An antibody Fv against the heme exporter protein CcmA

CcmA, here from Nevskiaceae, is the ATP-binding protein of a heme ABC exporter. Its site for this antibody consists of strands from both ends of the sequence and the loops beside them.

Target sequence: MALLDLADISFGRGQRTLAEALSLSIAPGTVVHLTGPNGAGKTTLLEIAAGLRRPWQGQRQCHTSLHWLGHRNALAASLSPLQNLESWADLQVDITVSGRSALQALGVDRVRNRPCRDLSAGQKRRSALARLMMAQRPLWILDEPFDGLDQAGLADLADLFNAQTERAGAILVTSHQPLPARIKSQCVLPLQVAP

Starting design: VH: QVQLVQSGAEVRKPGASTKVSCKASGYNFNRYMDHWVRQAPGQGLEWMGIIFEAVGYKTYAQKLQGRVTMTRDTSTSTVYMELSSLRSEDTAVYYCARVNAFIDPDKELQLYWGQGTLVTVSS VL: QSVLTQPSSVSGTPGQRVTISCSGSSSDMGDAEVNWYQQLPGTAPKLLIYGNNKRPSGVPDRFSGSKSGTSASLAISGLQSEDEADYYCAASWGGVSLGVFGGGTKLTVL

In silico complex, binder last:
């Protein structure tokens, strides 16, 4: 059964059309790596899939809860990682893992109480990614989640991806480099634009 | 071993439609992404679109929007490309091409092509 | 016309090394991988190079590819008469993409 259906959608940026009659159906258990040139509409497609942007035409049906992580970390700069995660968790009904446990698993427990403005880009990204562990949602929609991570961070996130697909979850993700090879059940979906 | 066999050459009148088939053997149909590419006489390769059933993916080249439809029949392991409202500039050899879209780090990229189908549009 | 620019033709004699260039804008090619296809007369295209410089099994090592920025090159060393064909570059984002094709280059072996 599909977690997300996009049927014959069209979208663009300003007056420029980026896609027409695009269909996509995300099933459990797969990492879908959306590829394509910069400016082809990858982020726009992810935002439509996440329900954050309406397509110009076509239909979106989402049958599950989802995590969204865009280019920005969505962290208040004056708050610590722990404060950010706890404030976010207070608004959710499906938390099963504490913010501290998630930060620990992502190797940023040591900085859990420092203001986010004082953290490296990689530490901020790991802190934002901790939300994926805090609530189990069948669909993840992630825009460049590997950016800013060192080799250990890449491995940690790849392990999260494998855990997600092992529990029959799905991931729709962008990355300008190949995903780590250890990620099982990955496929490539080119957003190919022809003139 | 994957073999792609396309339907035979066709002659069509302007305004008609054509439906070219591409039948595969020897592979898991759900793992493969199917492309269609055409080549007018003496011209280069032109990508037409993608169908990839594993994620319900379809998209077409913008210049062909509204005239092209790609479908599959899983019971016969066949993919179809239908082009409507034919014009003389649609005269071309039409190729299907298949690639395994699931990443296996132990295997090289495998890309298979059909033999091509000449579609001639003339009055 | 094509977003990728190739010379319309190149020629060489048996045993020579020839190169075929491929270039595009930063947006069309900057972060792409380049594939090369060989098309012998009357046949379907054949993948010759993918991922800028990788050869599939069965492609002789006298074929090599490279990419720097927005320019790519196919080199054929030890030119043979059976190398006479059309050659297409393509900008690809992910190895499973066929890519956005260049206009093609006709190689003539004199």
């Amino acid at each position: 059964m599909a977690l997300l259906d996009l049927a014959d959608i069209s979208f663009g940026r300003g007056q420029r059309t980026l896609a027409e009659a695009l269909s996509l159906s995300i099933a459990p258990g797969t990492v879908v790596h959306l590829t394509g040139p910069n400016g082809a509409g990858k982020t726009t497609l992810l935002e439509i899939a996440a329900g954050l942007r309406r397509p110009w035409q076509g239909q979106r049906q989402c049958h599950t809860s989802l995590h969204w992580l865009g280019h920005r970390n969505a962290l208040a700069a004056s708050l610590s990682p722990l404060q950010n995660l706890e404030s976010w968790a207070d608004l959710q009904v499906d938390i099963t893992v504490s913010g501290r446990s998630a930060l620990q698993a992502l190797g940023v427990d040591r900085v859990r109480n420092r203001p986010c403005r004082d953290l490296s880009a990689g530490q901020k990204r790991r802190s934002a990614l901790a939300r994926l562990m805090m609530a189990q949602r069948p669909l993840w929609i992630l825009d460049e989640p590997f950016d800013g991570l060192d080799q250990a961070g890449l491995a940690d996130l790849a392990d999260l991806f494998n855990a997600q697909t092992e529990r029959a979850g799905a991931i729709l993700v962008t990355s300008h480099q190949p995903l780590p090879a250890r990620i099982k059940s990955q496929c490539v979906l080119p957003l190919q634009v022809a003139p | 071993q994957v073999q792609l066999v396309q339907s035979g050459a066709e002659v069509r009148k302007p305004g008609a439609s054509t439906k070219v088939s591409c039948k595969a053997s020897g592979y898991n149909f759900n793992r493969y992404m199917d492309h269609w590419v055409r080549q007018a006489p003496g011209q280069g390769l032109e990508w037409m679109g993608i169908i990839f059933e594993a994620v319900g993916y379809k998209t077409y080249a913008q210049k062909l929007q509204g005239r092209v439809t790609m479908t599959r029949d899983t019971s016969t392991s066949t993919v179809y490309m239908e082009l409507s409202s034919l014009r003389s500039e649609d005269t071309a050899v039409y190729y299907c091409a298949r690639v395994n879209a699931f990443i296996d780090p132990d295997k090289e990229l495998q890309l298979y092509w059909g033999q091509g189908t000449l579609v001639t549009v003339s009055s | 016309q094509s977003v990728l620019t190739q010379p319309s033709s190149v020629s060489g004699t048996p045993g020579q090394r020839v190169t075929i260039s491929c270039s595009g804008s930063s947006s069309d090619m900057g972060d792409a991988e380049v594939n090369w296809y060989q098309q012998l007369p009357g046949t379907a295209p054949k993948l010759l190079i993918y991922g800028n410089n990788k050869r599939p099994s069965g492609v002789p090592d006298r074929f090599s590819g490279s990419k720097s920025g927005t320019s790519a090159s196919l080199a054929i060393s030890g030119l043979q008469s059976e190398d006479e064909a059309d050659y297409y570059c393509a900008a690809s984002w992910g190895g499973v993409s066929l890519g956005v094709f260049g206009g093609g280059t006709k190689l003539t072996v004199l």

Numbering is sequential along each chain. Antibody residues are marked heavy or light, and all others are the target's. Every structure and change in binding here is computed, not measured.

Initially, CDR-H2 lies along the L22–S25 strand, CDR-H3 pairs with the backbone of Q186 and V188, and CDR-L3 reaches T35–P37, P190 and Q192. Each trial modifies the reference, the best design so far.

Trial 1, heavy V55A + heavy A101T, is predicted to weaken binding greatly. Both positions keep their backbone hydrogen bonds, to S25 and V188 respectively, but alanine no longer reaches L24, and light W93 loses its packing against T35. Lost hydrophobic contact or an awkwardly branched threonine could be responsible.

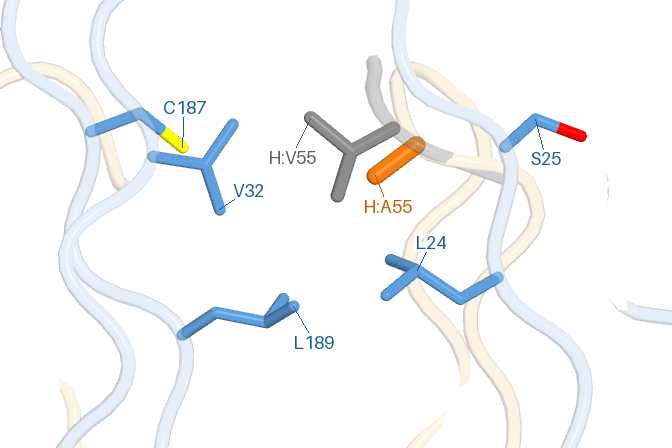
Heavy V55A, with the old side chain gray, the new one orange, and target residues including L24, S25 and L189 blue. Only one of the repeated predictions is pictured each time, with dashes for its possible hydrogen bonds; the text goes by what most predictions agree on, which may be fewer bonds.

In trial 2, heavy G56K + heavy Y57F + heavy F102W has a positive predicted effect and becomes the reference. Lysine rests against S25, which glycine only grazed. Phenylalanine keeps L22 and L189, giving up tyrosine's L24 contact and hydrogen bond to P190. In CDR-H3, the larger tryptophan adds S185 and Q186 to T30 and C187. The added packing plausibly outweighs the losses.

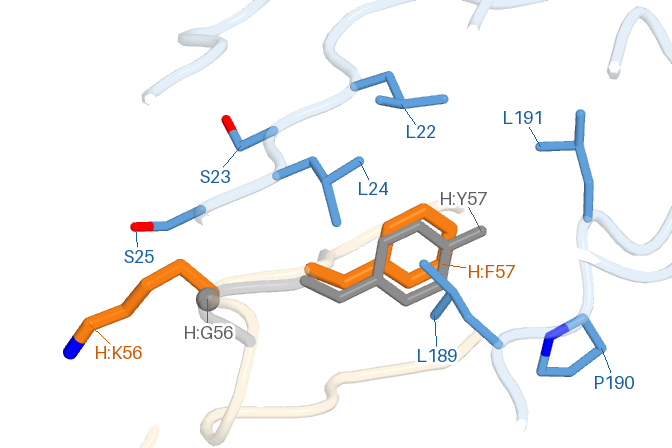
Heavy Y57F and heavy G56K beside L22, S25, L189 and P190.

For trial 3, light W93I + light L98Q, the predicted effect is strongly negative. The tryptophan covered T35, G36 and P37, whereas neither new residue holds a steady contact. The antibody shifts, picking up V193 and P195 but losing the bond from heavy A101 to V188. The ring may have helped set the pose.

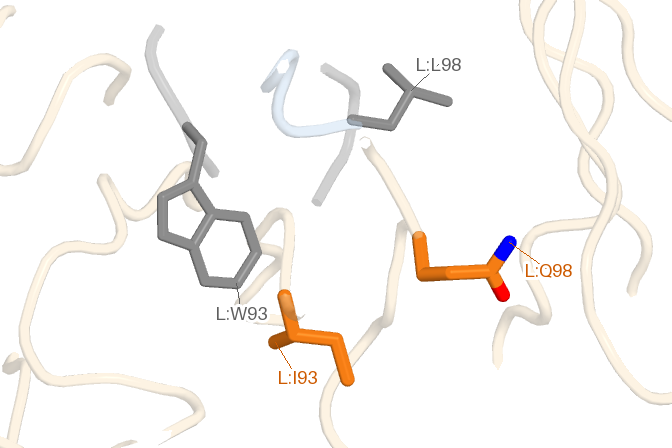
Light W93I and light L98Q, with the old binder laid onto the new pose.

Trial 4, light W93F + light S97K, is predicted to weaken binding sharply. Phenylalanine reproduces the tryptophan's contacts, but lysine abandons serine's place against P190. Light G99 also loses its bond to Q192, and heavy W47 leaves A194. The long, charged lysine seems the likelier cause.

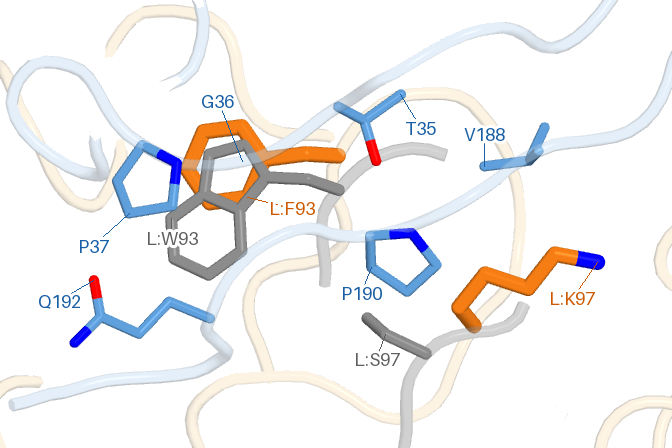
Light W93F and light S97K with T35–P37, P190 and Q192.

The swaps of trial 5, heavy V55I + light S97T, have a negative predicted effect. Isoleucine keeps valine's contacts and adds V32, while threonine stays on P190. However, heavy F52 leaves L189 and light V96 leaves P190, suggesting that even modest extra bulk displaces neighbours.

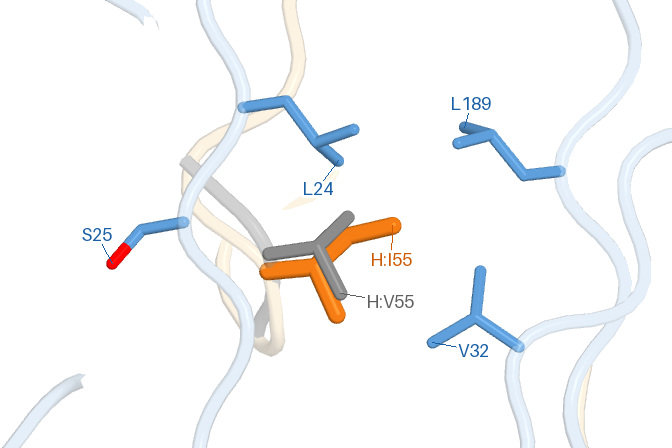
Heavy V55I among L24, S25, V32 and L189.

In trial 6, heavy A101L + light W93Y is predicted to weaken binding substantially. Tyrosine preserves the ring's contacts, but leucine loses alanine's backbone bond to V188. Nearby, heavy I103 loses its bond to Q186 and heavy W102 leaves T30. Leucine probably pries CDR-H3 from the strand.

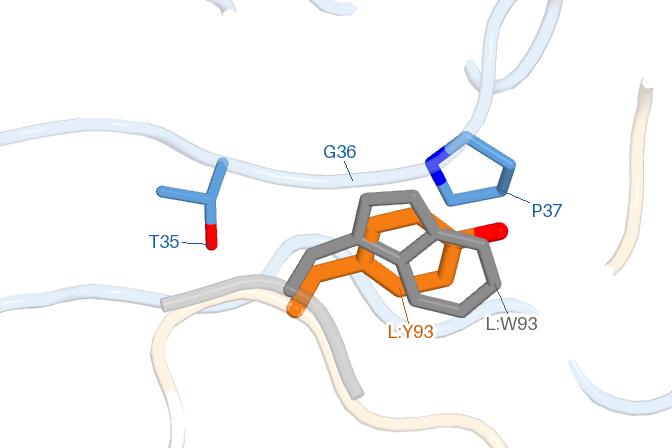
Light W93Y beside T35, G36 and P37.

Trial 7, heavy K58M + heavy W102Q + heavy I103S, has a large negative predicted effect. Methionine gains a backbone bond to S23, but glutamine holds none of tryptophan's contacts, and serine keeps Q186 while losing isoleucine's packing on V188. Smaller polar groups apparently cover this surface poorly.

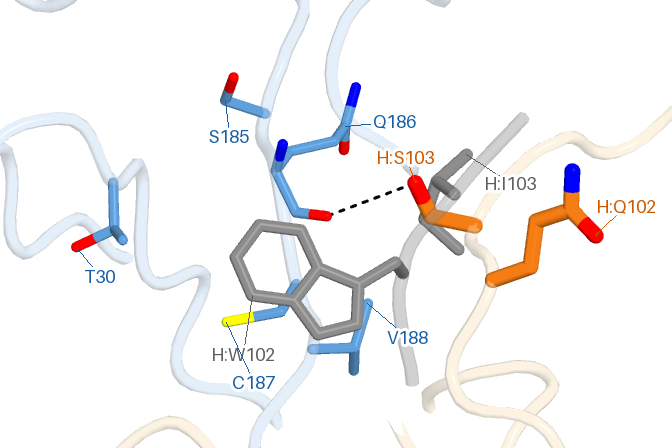
Heavy I103S and heavy W102Q with T30 and S185–V188.

Trial 8 combines heavy F52V + heavy F57I + heavy K58F and is predicted to weaken binding severely. The two replaced rings covered C187, L189 and L22, while the lysine made little contact. No reliable pose emerges, so the new contacts are unknown, though losing aromatic packing is a plausible cause.

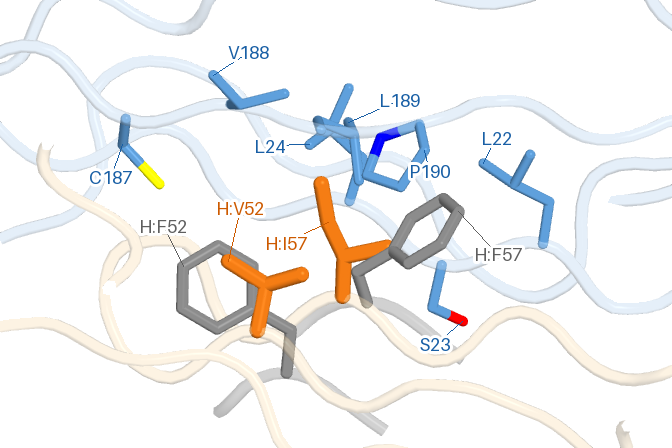
Heavy F57I and heavy F52V with L22, C187 and L189.

In trial 9, heavy A101P + heavy Q110E is predicted to strengthen binding, and both swaps enter the reference. Proline keeps the backbone bond to V188, neither glutamine nor glutamate steadily touches the target, and heavy F52 leaves L189. These contacts do not explain the gain; proline may stiffen CDR-H3 in its bound shape.

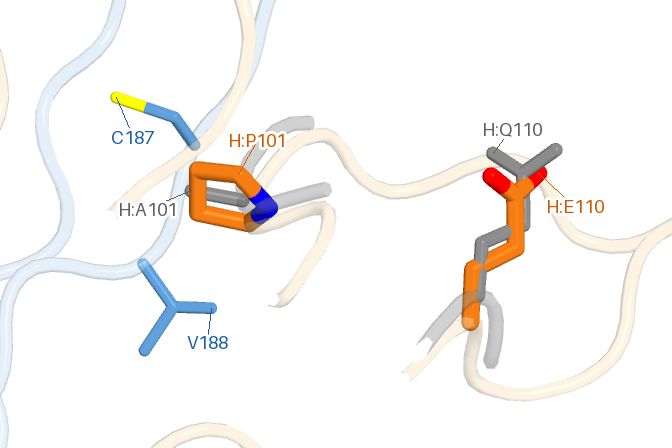
Heavy A101P and heavy Q110E, shown with C187 and V188.

For trial 10, heavy W102N + light G94D, the predicted effect is strongly negative. Aspartate gains a hydrogen bond to T35 and packs against V188, but light W93 lets go of T35. Asparagine merely brushes Q186 and C187, again suggesting that a small polar group cannot replace the broad indole.

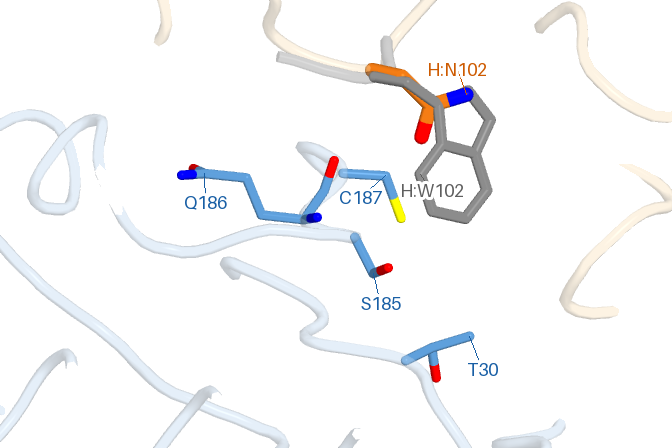
Heavy W102N beside T30, S185, Q186 and C187.

Trial 11, light S27N + light G94P + light V96R, leaves predicted binding about the same, and the reference stands. From formerly marginal positions, asparagine in CDR-L1 bonds to the N38 backbone and proline meets P178. Arginine gives up valine's packing on V188 and P190, so gains and losses may cancel.

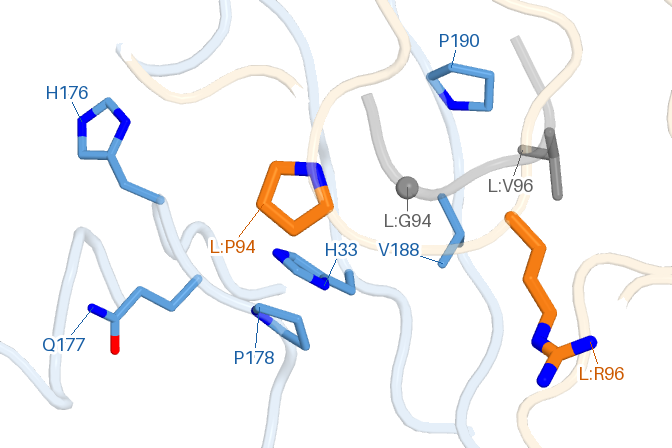
Light G94P and light V96R with P178, V188 and P190.

In trial 12, light M29I + light W93H + light G99N has a roughly neutral predicted effect and is not kept. Histidine retains tryptophan's contacts, suggesting that a smaller ring can serve. Asparagine bonds to Q192, which glycine only skimmed, while light S97 leaves P190. Light position 29 remains outside the interface.

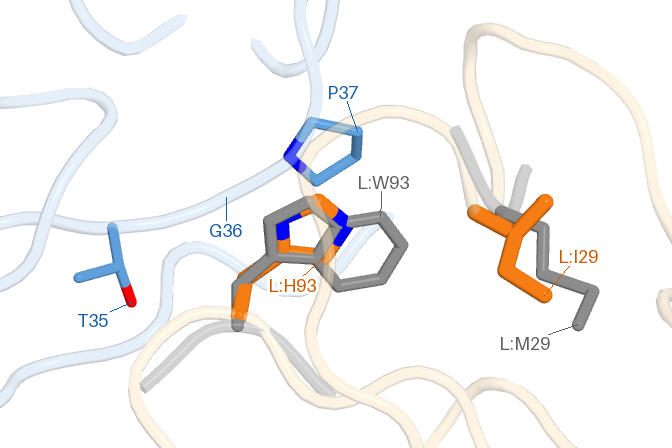
Light W93H and light M29I, shown with T35, G36 and P37.

Trial 13, heavy I50M + light L98W, is predicted to strengthen binding and becomes the reference. Both old residues scarcely met the target. Now flexible methionine lies against P190, while tryptophan covers G36 and P37 and hydrogen-bonds to T35 and, through its backbone, Q192. Light W93 trades its T35 bond for contact with H33, and light S27 engages N38. Filling underused space probably outweighs lost framework contacts with E20 and A194.

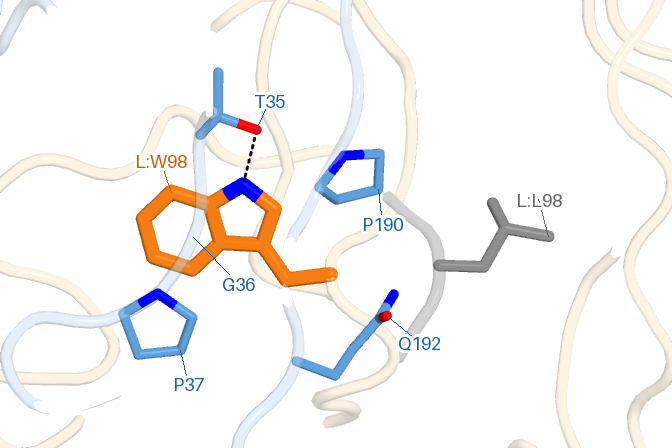
Light L98W with T35–P37 and Q192, the old binder laid onto the new pose.

For trial 14, heavy F57I + light S27F, the predicted effect is negative. Isoleucine keeps L189 but loses L22. The new phenylalanine touches P37–G39 and V193 but lacks serine's backbone bond to N38, and its wider contact apparently fails to compensate.

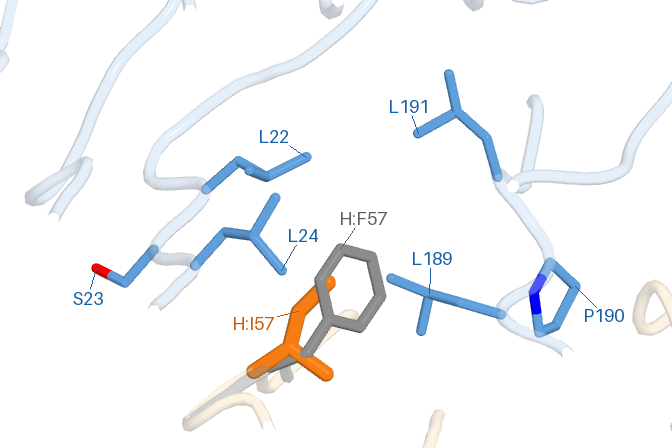
Heavy F57I beside L22, L24 and L189.

The best design is that of trial 13, predicted to bind far more strongly than the start, with a confidently modelled interface. It carries heavy I50M + G56K + Y57F + A101P + F102W + Q110E and light L98W.

Final design: VH: QVQLVQSGAEVRKPGASTKVSCKASGYNFNRYMDHWVRQAPGQGLEWMGMIFEAVKFKTYAQKLQGRVTMTRDTSTSTVYMELSSLRSEDTAVYYCARVNPWIDPDKELELYWGQGTLVTVSS VL: QSVLTQPSSVSGTPGQRVTISCSGSSSDMGDAEVNWYQQLPGTAPKLLIYGNNKRPSGVPDRFSGSKSGTSASLAISGLQSEDEADYYCAASWGGVSWGVFGGGTKLTVL

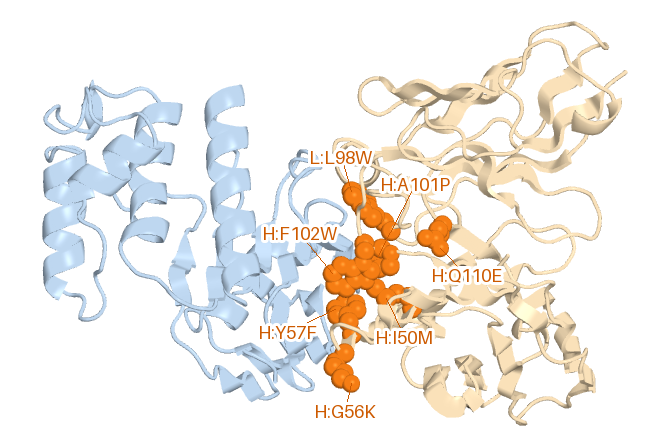
The final complex, with the target pale blue, the binder pale orange and changed side chains as orange spheres.

The predictions favor backbone pairing with S25, Q186 and V188, surrounded by closely fitted hydrophobic groups. Because the swaps come in groups, individual preferences are inferred. In CDR-H2, they point to valine at heavy 55, rings at heavy 52 and 57 over C187, L22 and L189, methionine at heavy 50 on P190, and lysine at heavy 56 on S25. CDR-H3 fares best with proline at heavy 101, tryptophan at heavy 102 and isoleucine at heavy 103. Around T35, rings suit light 93 and 98, while light 97 is best left small.

The predictions disfavor small polar replacements at heavy 102 and 103, branched side chains at heavy 101, trading interface rings for aliphatic groups, and extra contact bought at the cost of a backbone hydrogen bond.